Redesigning a small binder for a Pseudomonas histone acetyltransferase

An arginine projects from a helix of this Pseudomonas histone acetyltransferase, a positive charge beside a patch of leucines, valines and a tyrosine. That surface is the site for a 75-residue minibinder. All structures and binding changes here come from a model's predictions, and none is measured.

Target: MVDSSSITYVLHYSPAPDECQGSRTSPLHLINGLQDTHSYQRLYREIGGEWGWGRQRDWQPMQWAQHLSKPDIQGWIMYWAGQANGFFELRRQQDESVEIYYFGVAKALQGQGLGHALIQHAVTAAKAMTKKTIWLKTSSTDHPAALGLYLRAGFKVMRVVPKDTPLQGAEPCTFHVRP

Starting binder: SKLLEVAKLAVITVHEAEQEGIISEKKSDEYMAILQKKIKNADEKDKKLKKLESLIENGDKKEALKLLEKIVKSN

Structure prediction before any mutation:
């Protein structure tokens, strides 16, 4: 595939002021990723492999445990029907914003409303980590339904940039991400 | 660039049409997927043409011709 090209959408959580946000969040069974690093590794590989995520693909559970133990990082696993089938990872940045760095639901469960429930939980957890911006990036090569999901959850498109553009504060978190 | 601004505006327009009930959620997701693919293809073409321009300016005639042939064949 000739793919040096993709673009990145940068979105900030900013729900409309007049939306009734009674904040009804559907219950989900979430556990901290430190409690099951083998499943966290598997979910990263399964979900991220579909969309070309590769930086941490060779990490072993111990590397995931060391990463997830950092105070500015929270990984959460969604269990559904007794199986781990979704996850998200939050990273607090140097400017105290929180990025939803990874987010995904296993393909077999897509289309059941679980993505909307999971993003609401990710936002709730991010709000507990910061009073500043909650944001994310998504590429034109990521999940084809991802933009609609994020926009319906209250995110707004703030910038569209070339994939390789160095972003202020959008680089891998320099104090939270270690090779 | 003009392409990136069009991408932003198009995404916003599709989402607003969904919120106003002009199109369904299913149609909105379909349009988003098509839009992202078309913008990616346009960005690839633009990058290749900019590379070609650079090769020509630098006098790299053989490399410019190779790239031009790729551009012609990929259509």
């Amino acid at each position: 595939m000739v793919d040096s090209s993709s673009i990145t959408y940068v979105l900030h959580y900013s729900p409309a002021p007049d939306e009734c946000q009674g904040s009804r969040t559907s219950p989900l069974h979430l556990i901290n990723g430190l409690q099951d690093t083998h499943s966290y590794q598997r979910l990263y590989r399964e979900i991220g492999g579909e969309w070309g995520w590769g930086r941490q693909r060779d990490w072993q559970p111990m590397q995931w445990a060391q990463h997830l133990s950092k105070p500015d990082i929270q990984g959460w696993i969604m269990y559904w029907a007794g199986q781990a089938n979704g996850f998200f990872e939050l990273r607090r940045q140097q400017d105290e914003s929180v990025e939803i760095y990874y987010f995904g639901v296993a393909k077999a469960l897509q289309g059941q409303g679980l993505g909307h429930a999971l993003i609401q939980h990710a936002v709730t957890a991010a709000k507990a980590m910061t009073k500043k911006t909650i944001w994310l990036k998504t590429s034109s090569t990521d999940h084809p339904a991802a933009l609609g999901l994020y926009l319906r959850a209250g995110f707004k498109v703030m910038r569209v940039v070339p994939k390789d553009t160095p972003l202020q504060g959008a680089e891998p978190c320099t104090f939270h991400v270690r090779p | 660039s003009k392409l990136l601004e069009v991408a932003k505006l198009a995404v916003i327009t599709v989402h607003e049409a969904e919120q106003e009930g002009i199109i369904s959620e299913k149609k909105s997701d379909e349009y988003m997927a098509i839009l992202q693919k078309k913008i990616k293809n346009a960005d690839e073409k633009d990058k290749k043409l900019k590379k070609l321009e650079s090769l020509i300016e630098n006098g790299d005639k053989k490399e410019a011709l190779k790239l031009l042939e790729k551009i012609v064949k990929s259509n």

The binder's first helix runs along the target's strands and on to its Leu151 and Arg152. The second helix also meets Arg152, then reaches toward the target's N-terminus. Each mutant is built from, and compared with, the best design so far: the incumbent.

Mutant 1. With phenylalanine in place of the binder's His15, predicted binding rises. Both rings lie against the target's Leu151 and Arg152, so the partners are unchanged. A larger, greasier ring probably suits the leucine and the arginine's hydrocarbon stem better. Phe15 is carried forward.

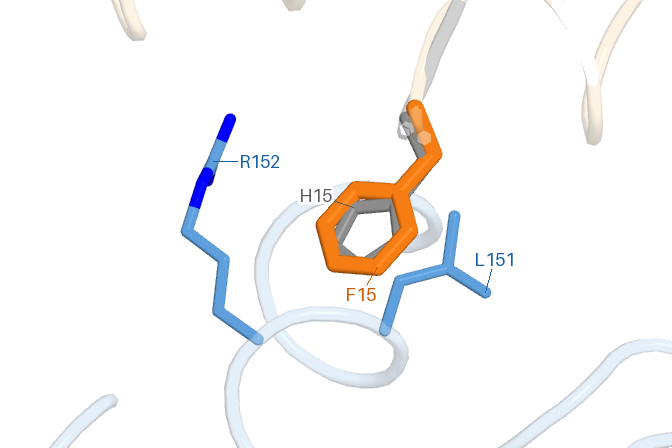
Phenylalanine in place of His15 beside the target's Leu151 and Arg152, with the old side chain gray, the new one orange and target residues blue. The close-ups each come from a single predicted structure, whose polar contacts are dashed; the text goes by what most predictions agree on, which may be fewer bonds.

Mutant 2. Given valine in place of Ala7 and leucine in place of Phe15, the binder is expected to bind far less tightly. The model cannot place it reliably, so there are no new contacts to read. Ala7 only grazes the target's Ile7, Tyr9 and Val160, and a branched replacement may crowd them, or leucine may be a poor substitute for the ring. The incumbent stays.

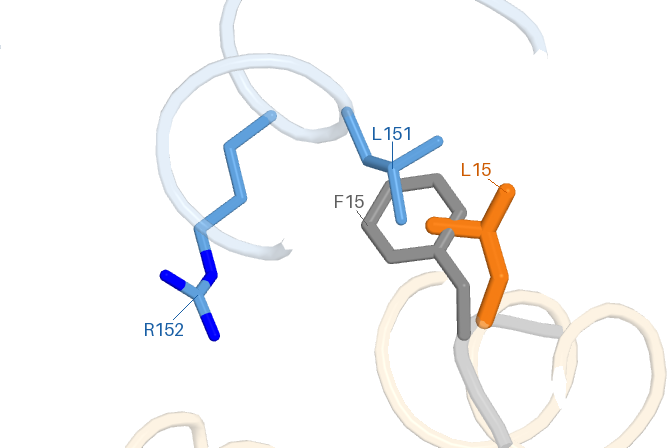
Leucine in place of Phe15, overlaid on the earlier pose, with the target's Leu151 and Arg152.

Mutant 3. Valine in place of Phe15, with leucine in place of Glu44, strongly disfavors predicted binding. No dependable complex emerges. Glu44, in a binder loop, rests on the target's Ser5 in the incumbent. Losing the ring at 15 is common to this mutant and the previous one, which makes it a suspect, though neither isolates it. Both substitutions are dropped.

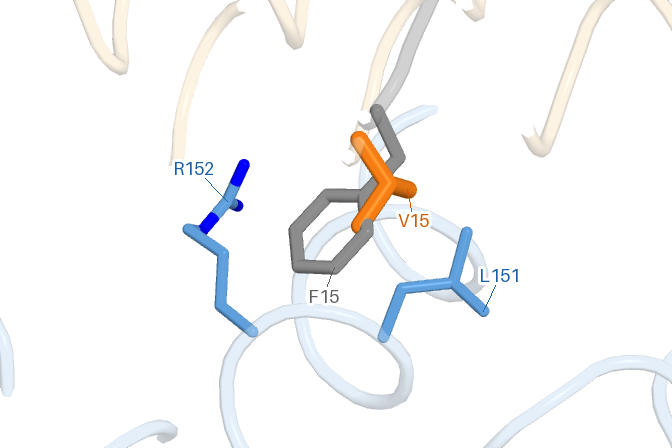
Valine in place of Phe15, with the target's Leu151 and Arg152.

Mutant 4. When it comes to tyrosine in place of Met32 and leucine in place of Gln36, modelled binding gets better. In the second helix, Met32 only brushes the target's Pro144 and Leu151, whereas Tyr32 covers Leu147, Gly148 and Leu151. Glycine, lacking a side chain, plausibly leaves room for a flat ring. Leu36 keeps glutamine's contact with the target's Tyr9 and trades Leu147 for Ser139 and Ser140, while the binder's Glu44 leaves Ser5. The pair shares the credit and joins the incumbent.

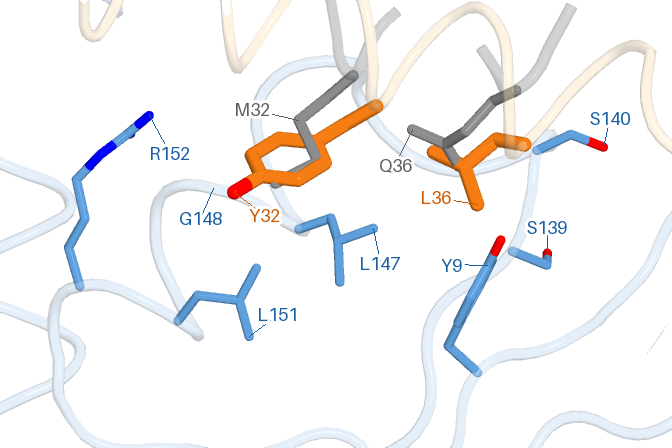
Tyrosine in place of Met32 and leucine in place of Gln36, with the target's Tyr9, Ser139, Ser140, Leu147, Gly148 and Leu151.

Mutant 5. As far as predicted binding goes, proline in place of Lys8 with tryptophan in place of Glu18 is highly detrimental. The binder's position becomes uncertain. In the incumbent, Lys8 lies across the target's Val157, Met158 and Val160 and hydrogen-bonds to the Met158 backbone, while Glu18 forms a salt bridge with Arg152. Neither replacement can reproduce those polar interactions, and proline may also bend the helix. Neither is kept.

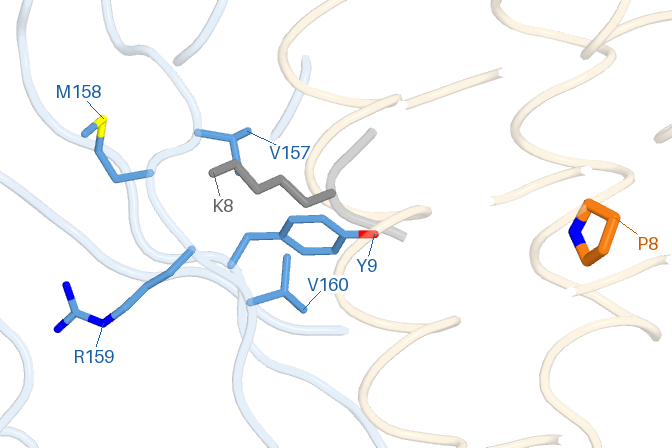
Proline in place of Lys8, overlaid on the earlier pose, with the target's Val157, Met158 and Val160.

Mutant 6. With valine in place of Glu25 and threonine in place of Leu35, binding drops sharply, per the model. It offers no trustworthy arrangement. Glu25 ordinarily packs against the target's Arg152, with a salt bridge and a backbone hydrogen bond, and valine cannot pair with that charge. Leu35 merely skims the target's Ile7 and Tyr9, but may support the binder's fold. The incumbent stands.

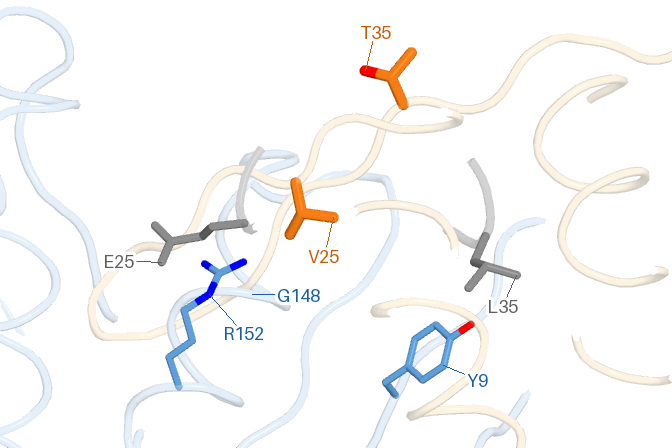
Valine in place of Glu25 and threonine in place of Leu35, overlaid on the earlier pose, with the target's Tyr9, Gly148 and Arg152.

Mutant 7. With tryptophan in place of Lys8 as its only substitution, the binder should bind much more weakly, by prediction. It no longer docks convincingly. The neighboring target valines might seem to invite a big hydrophobic ring, but a rigid indole probably cannot follow lysine's path to the Met158 backbone. Lys8 stays.

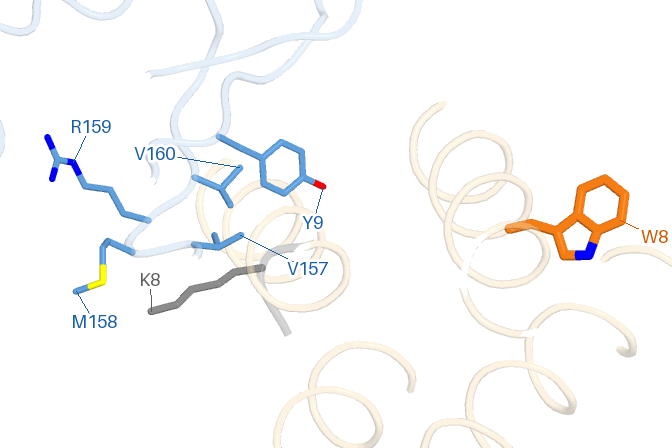
Tryptophan in place of Lys8, overlaid on the earlier pose, with the target's Val157, Met158 and Val160.

Mutant 8. Tyrosine in place of Lys8 weighs heavily against computed binding. Again the model settles on no clear complex. Tyrosine can donate a hydrogen bond, so a donor alone seems insufficient: lysine's flexibility or charge may matter too. The incumbent is unchanged.

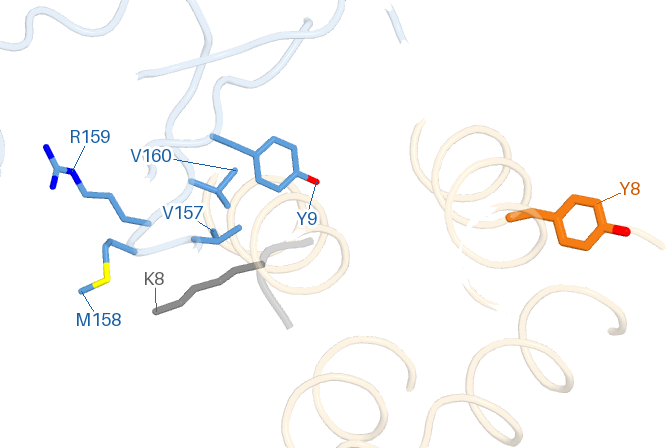
Tyrosine in place of Lys8, overlaid on the earlier pose, with the target's Val157, Met158 and Val160.

Mutant 9. As for glutamine in place of Lys8 and glycine in place of Glu25, predicted binding gets much worse. Gln8 still touches the target's Val157 and Val160 but loses Met158, hydrogen bond included. Gly25 has hardly any contact with Arg152, and the salt bridge is gone. Each helix loses a polar anchor, and either loss could explain the fall. Both substitutions are discarded.

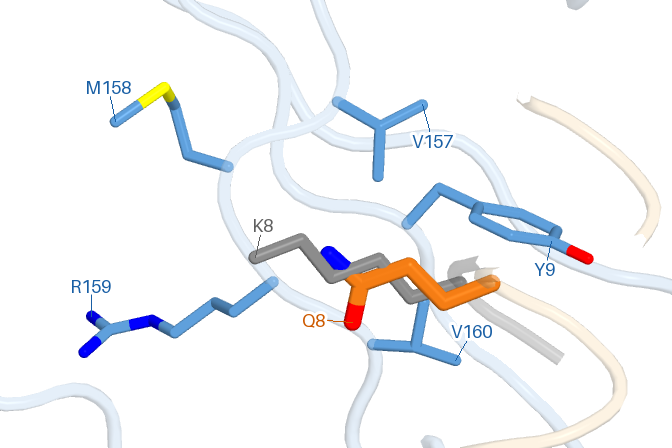
Glutamine in place of Lys8, with the target's Val157, Met158 and Val160.

Mutant 10. For modelled binding, aspartate in place of Lys8 with threonine in place of Glu18 is very harmful. No credible docking results. Aspartate is short and negative, a poor partner for the backbone carbonyl that lysine presumably engages, and threonine cannot replace Glu18's salt bridge to the target's Arg152. The incumbent remains.

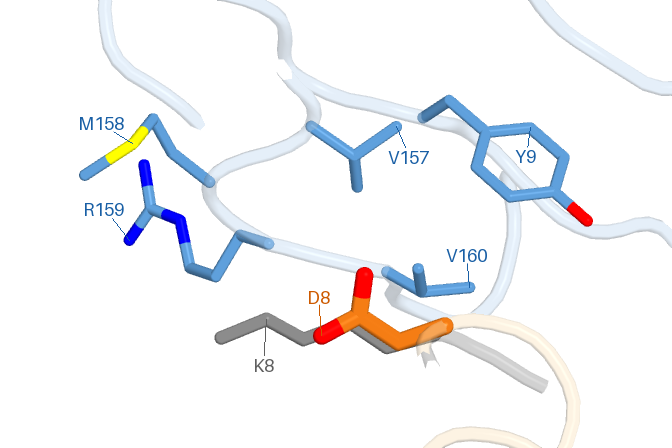
Aspartate in place of Lys8, overlaid on the earlier pose, with the target's Val157, Met158 and Val160.

Mutant 11. With arginine in place of Ala7 and proline in place of Leu36, predicted binding climbs steeply. Where alanine scarcely reaches, Arg7 packs against the target's Ile7 and Val160 and hydrogen-bonds to the Ser4 backbone. Pro36 keeps the target's Ser140 and exchanges Tyr9 and Ser139 for Ser5 and Ile7. Meanwhile the binder's Leu4 lets go of Ile7, and Lys8 of Val160. Proline usually strains a helix, but this pair may fit the target's N-terminal region more closely. Both are carried forward, their separate effects unknown.

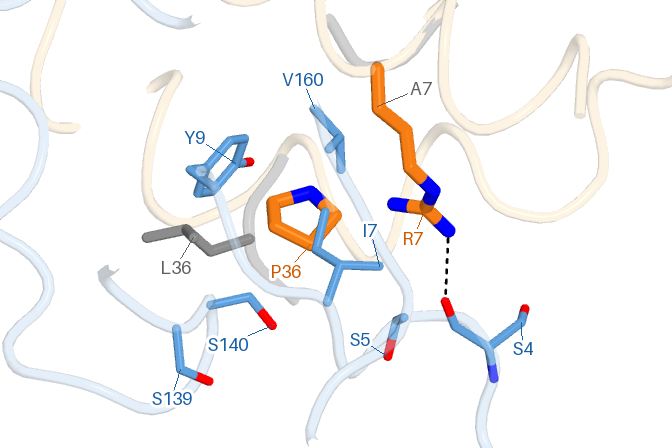
Arginine in place of Ala7 and proline in place of Leu36, with the target's Ser4, Ser5, Ile7, Tyr9, Ser140 and Val160.

Mutant 12. Carrying asparagine in place of Leu4 and proline in place of Lys8, the binder is predicted to hold far less tightly. Leu4 sits on the target's Val160, Val161 and Pro162, while polar Asn4 only glances off Val160. Pro8 touches Val157 and Val160 but forfeits the Met158 hydrogen bond. New contacts elsewhere, including a salt bridge from the binder's Lys40 to the target's Asp3, apparently cannot compensate. The incumbent stays.

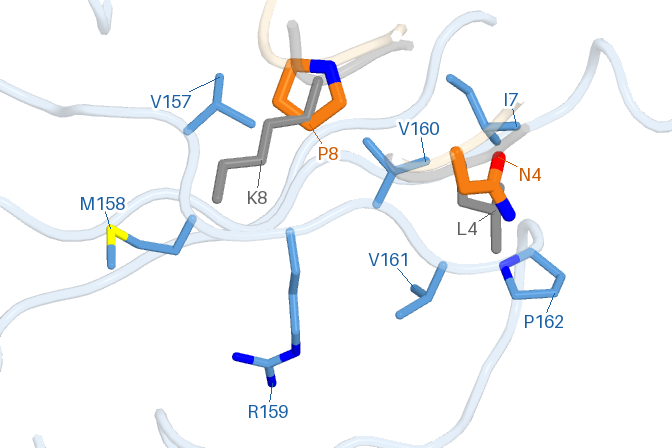
Asparagine in place of Leu4 and proline in place of Lys8, with the target's Val157, Met158, Val160, Val161 and Pro162.

Mutant 13. Phenylalanine in place of Leu4, with lysine in place of Ala33, has a roughly neutral influence on predicted binding. Phe4 keeps leucine's partners and adds the target's Ile7. Ala33 is just within reach of the target's Pro144, and Lys33 makes no lasting contact. Position 4 seems to accept either hydrophobic shape, but without a gain neither substitution is adopted.

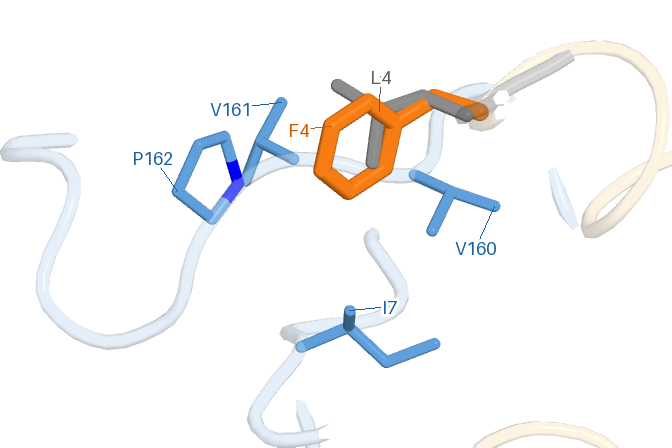
Phenylalanine in place of Leu4, with the target's Ile7, Val160, Val161 and Pro162.

Mutant 14. Turning to phenylalanine in place of Asp29 and tyrosine in place of Pro36, computed binding gets far worse. The binder's placement is unresolved. Phenylalanine cannot form Asp29's salt bridge with the target's Arg152, and tyrosine may be too bulky where proline nestles among Ser5, Ile7 and Ser140. Both are set aside.

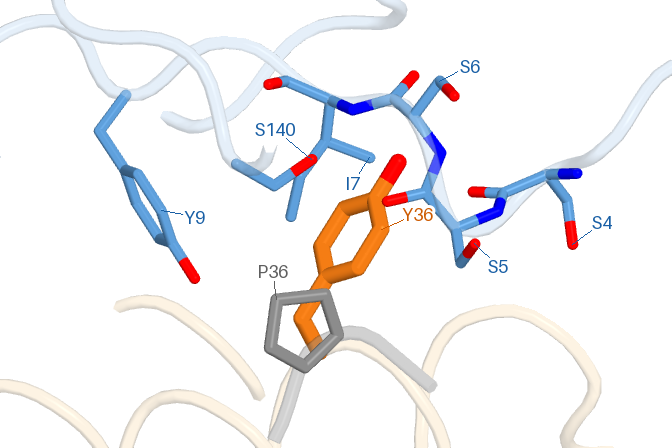
Tyrosine in place of Pro36, overlaid on the earlier pose, with the target's Ser5, Ile7 and Ser140.

Mutant 15. In terms of predicted binding, glutamate in place of Arg7 with alanine in place of Ser28 is beneficial. Glu7 keeps the target's Ile7 and Val160, gives up the Ser4 hydrogen bond, and both packs against and hydrogen-bonds to Tyr9. Position 28 stays at the fringe of Arg152, though alanine may steady the helix. The binder's Val11 loses Val157, and Pro36 loses Ser5. Since either charge is accommodated at 7, reach and hydrogen bonding may matter more there. The pair is kept.

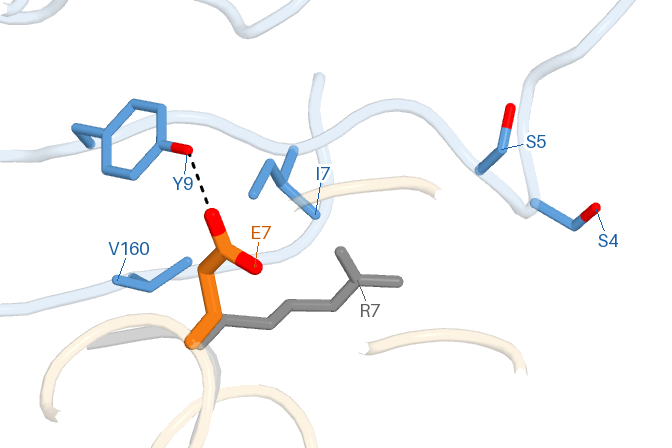
Glutamate in place of Arg7, with the target's Ser4, Ile7, Tyr9 and Val160.

That mutant is the best design overall, with a confidently modelled interface and predicted binding far better than the start's. It carries Glu7, Phe15, Ala28, Tyr32 and Pro36.

Final binder: SKLLEVEKLAVITVFEAEQEGIISEKKADEYYAILPKKIKNADEKDKKLKKLESLIENGDKKEALKLLEKIVKSN

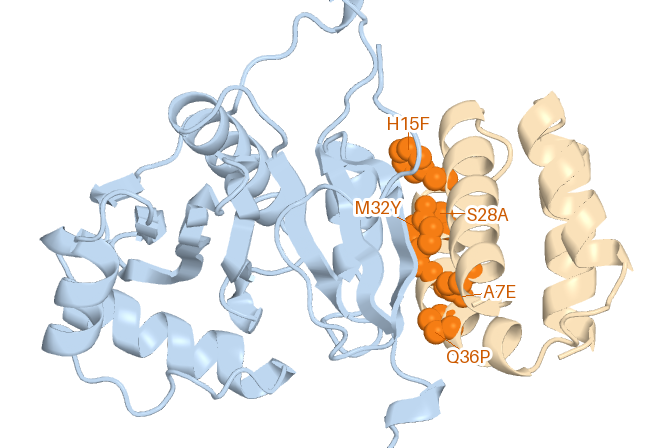
The final complex, with the target pale blue, the binder pale orange and side chains that differ from the start as orange spheres.

What does this target want? The predictions favor acidic side chains at binder positions 18, 25 and 29 around the target's Arg152, although these are only ever replaced alongside other substitutions. They favor lysine at 8, bonded to the Met158 backbone, and aromatic rings at 15 and 32 over the helix bearing Leu151. They also favor leucine or phenylalanine at 4, a long hydrogen-bonding side chain at 7 and compact proline at 36, with Val11 retained against the target's Tyr9 and Leu147.

The clearest thing to avoid is an aromatic ring at 8, and no other replacement tried there appears in a favored design. With less certainty, the predictions also discourage removing the acids, trading the ring at 15 for an aliphatic side chain, making position 4 polar or putting a large ring at 36.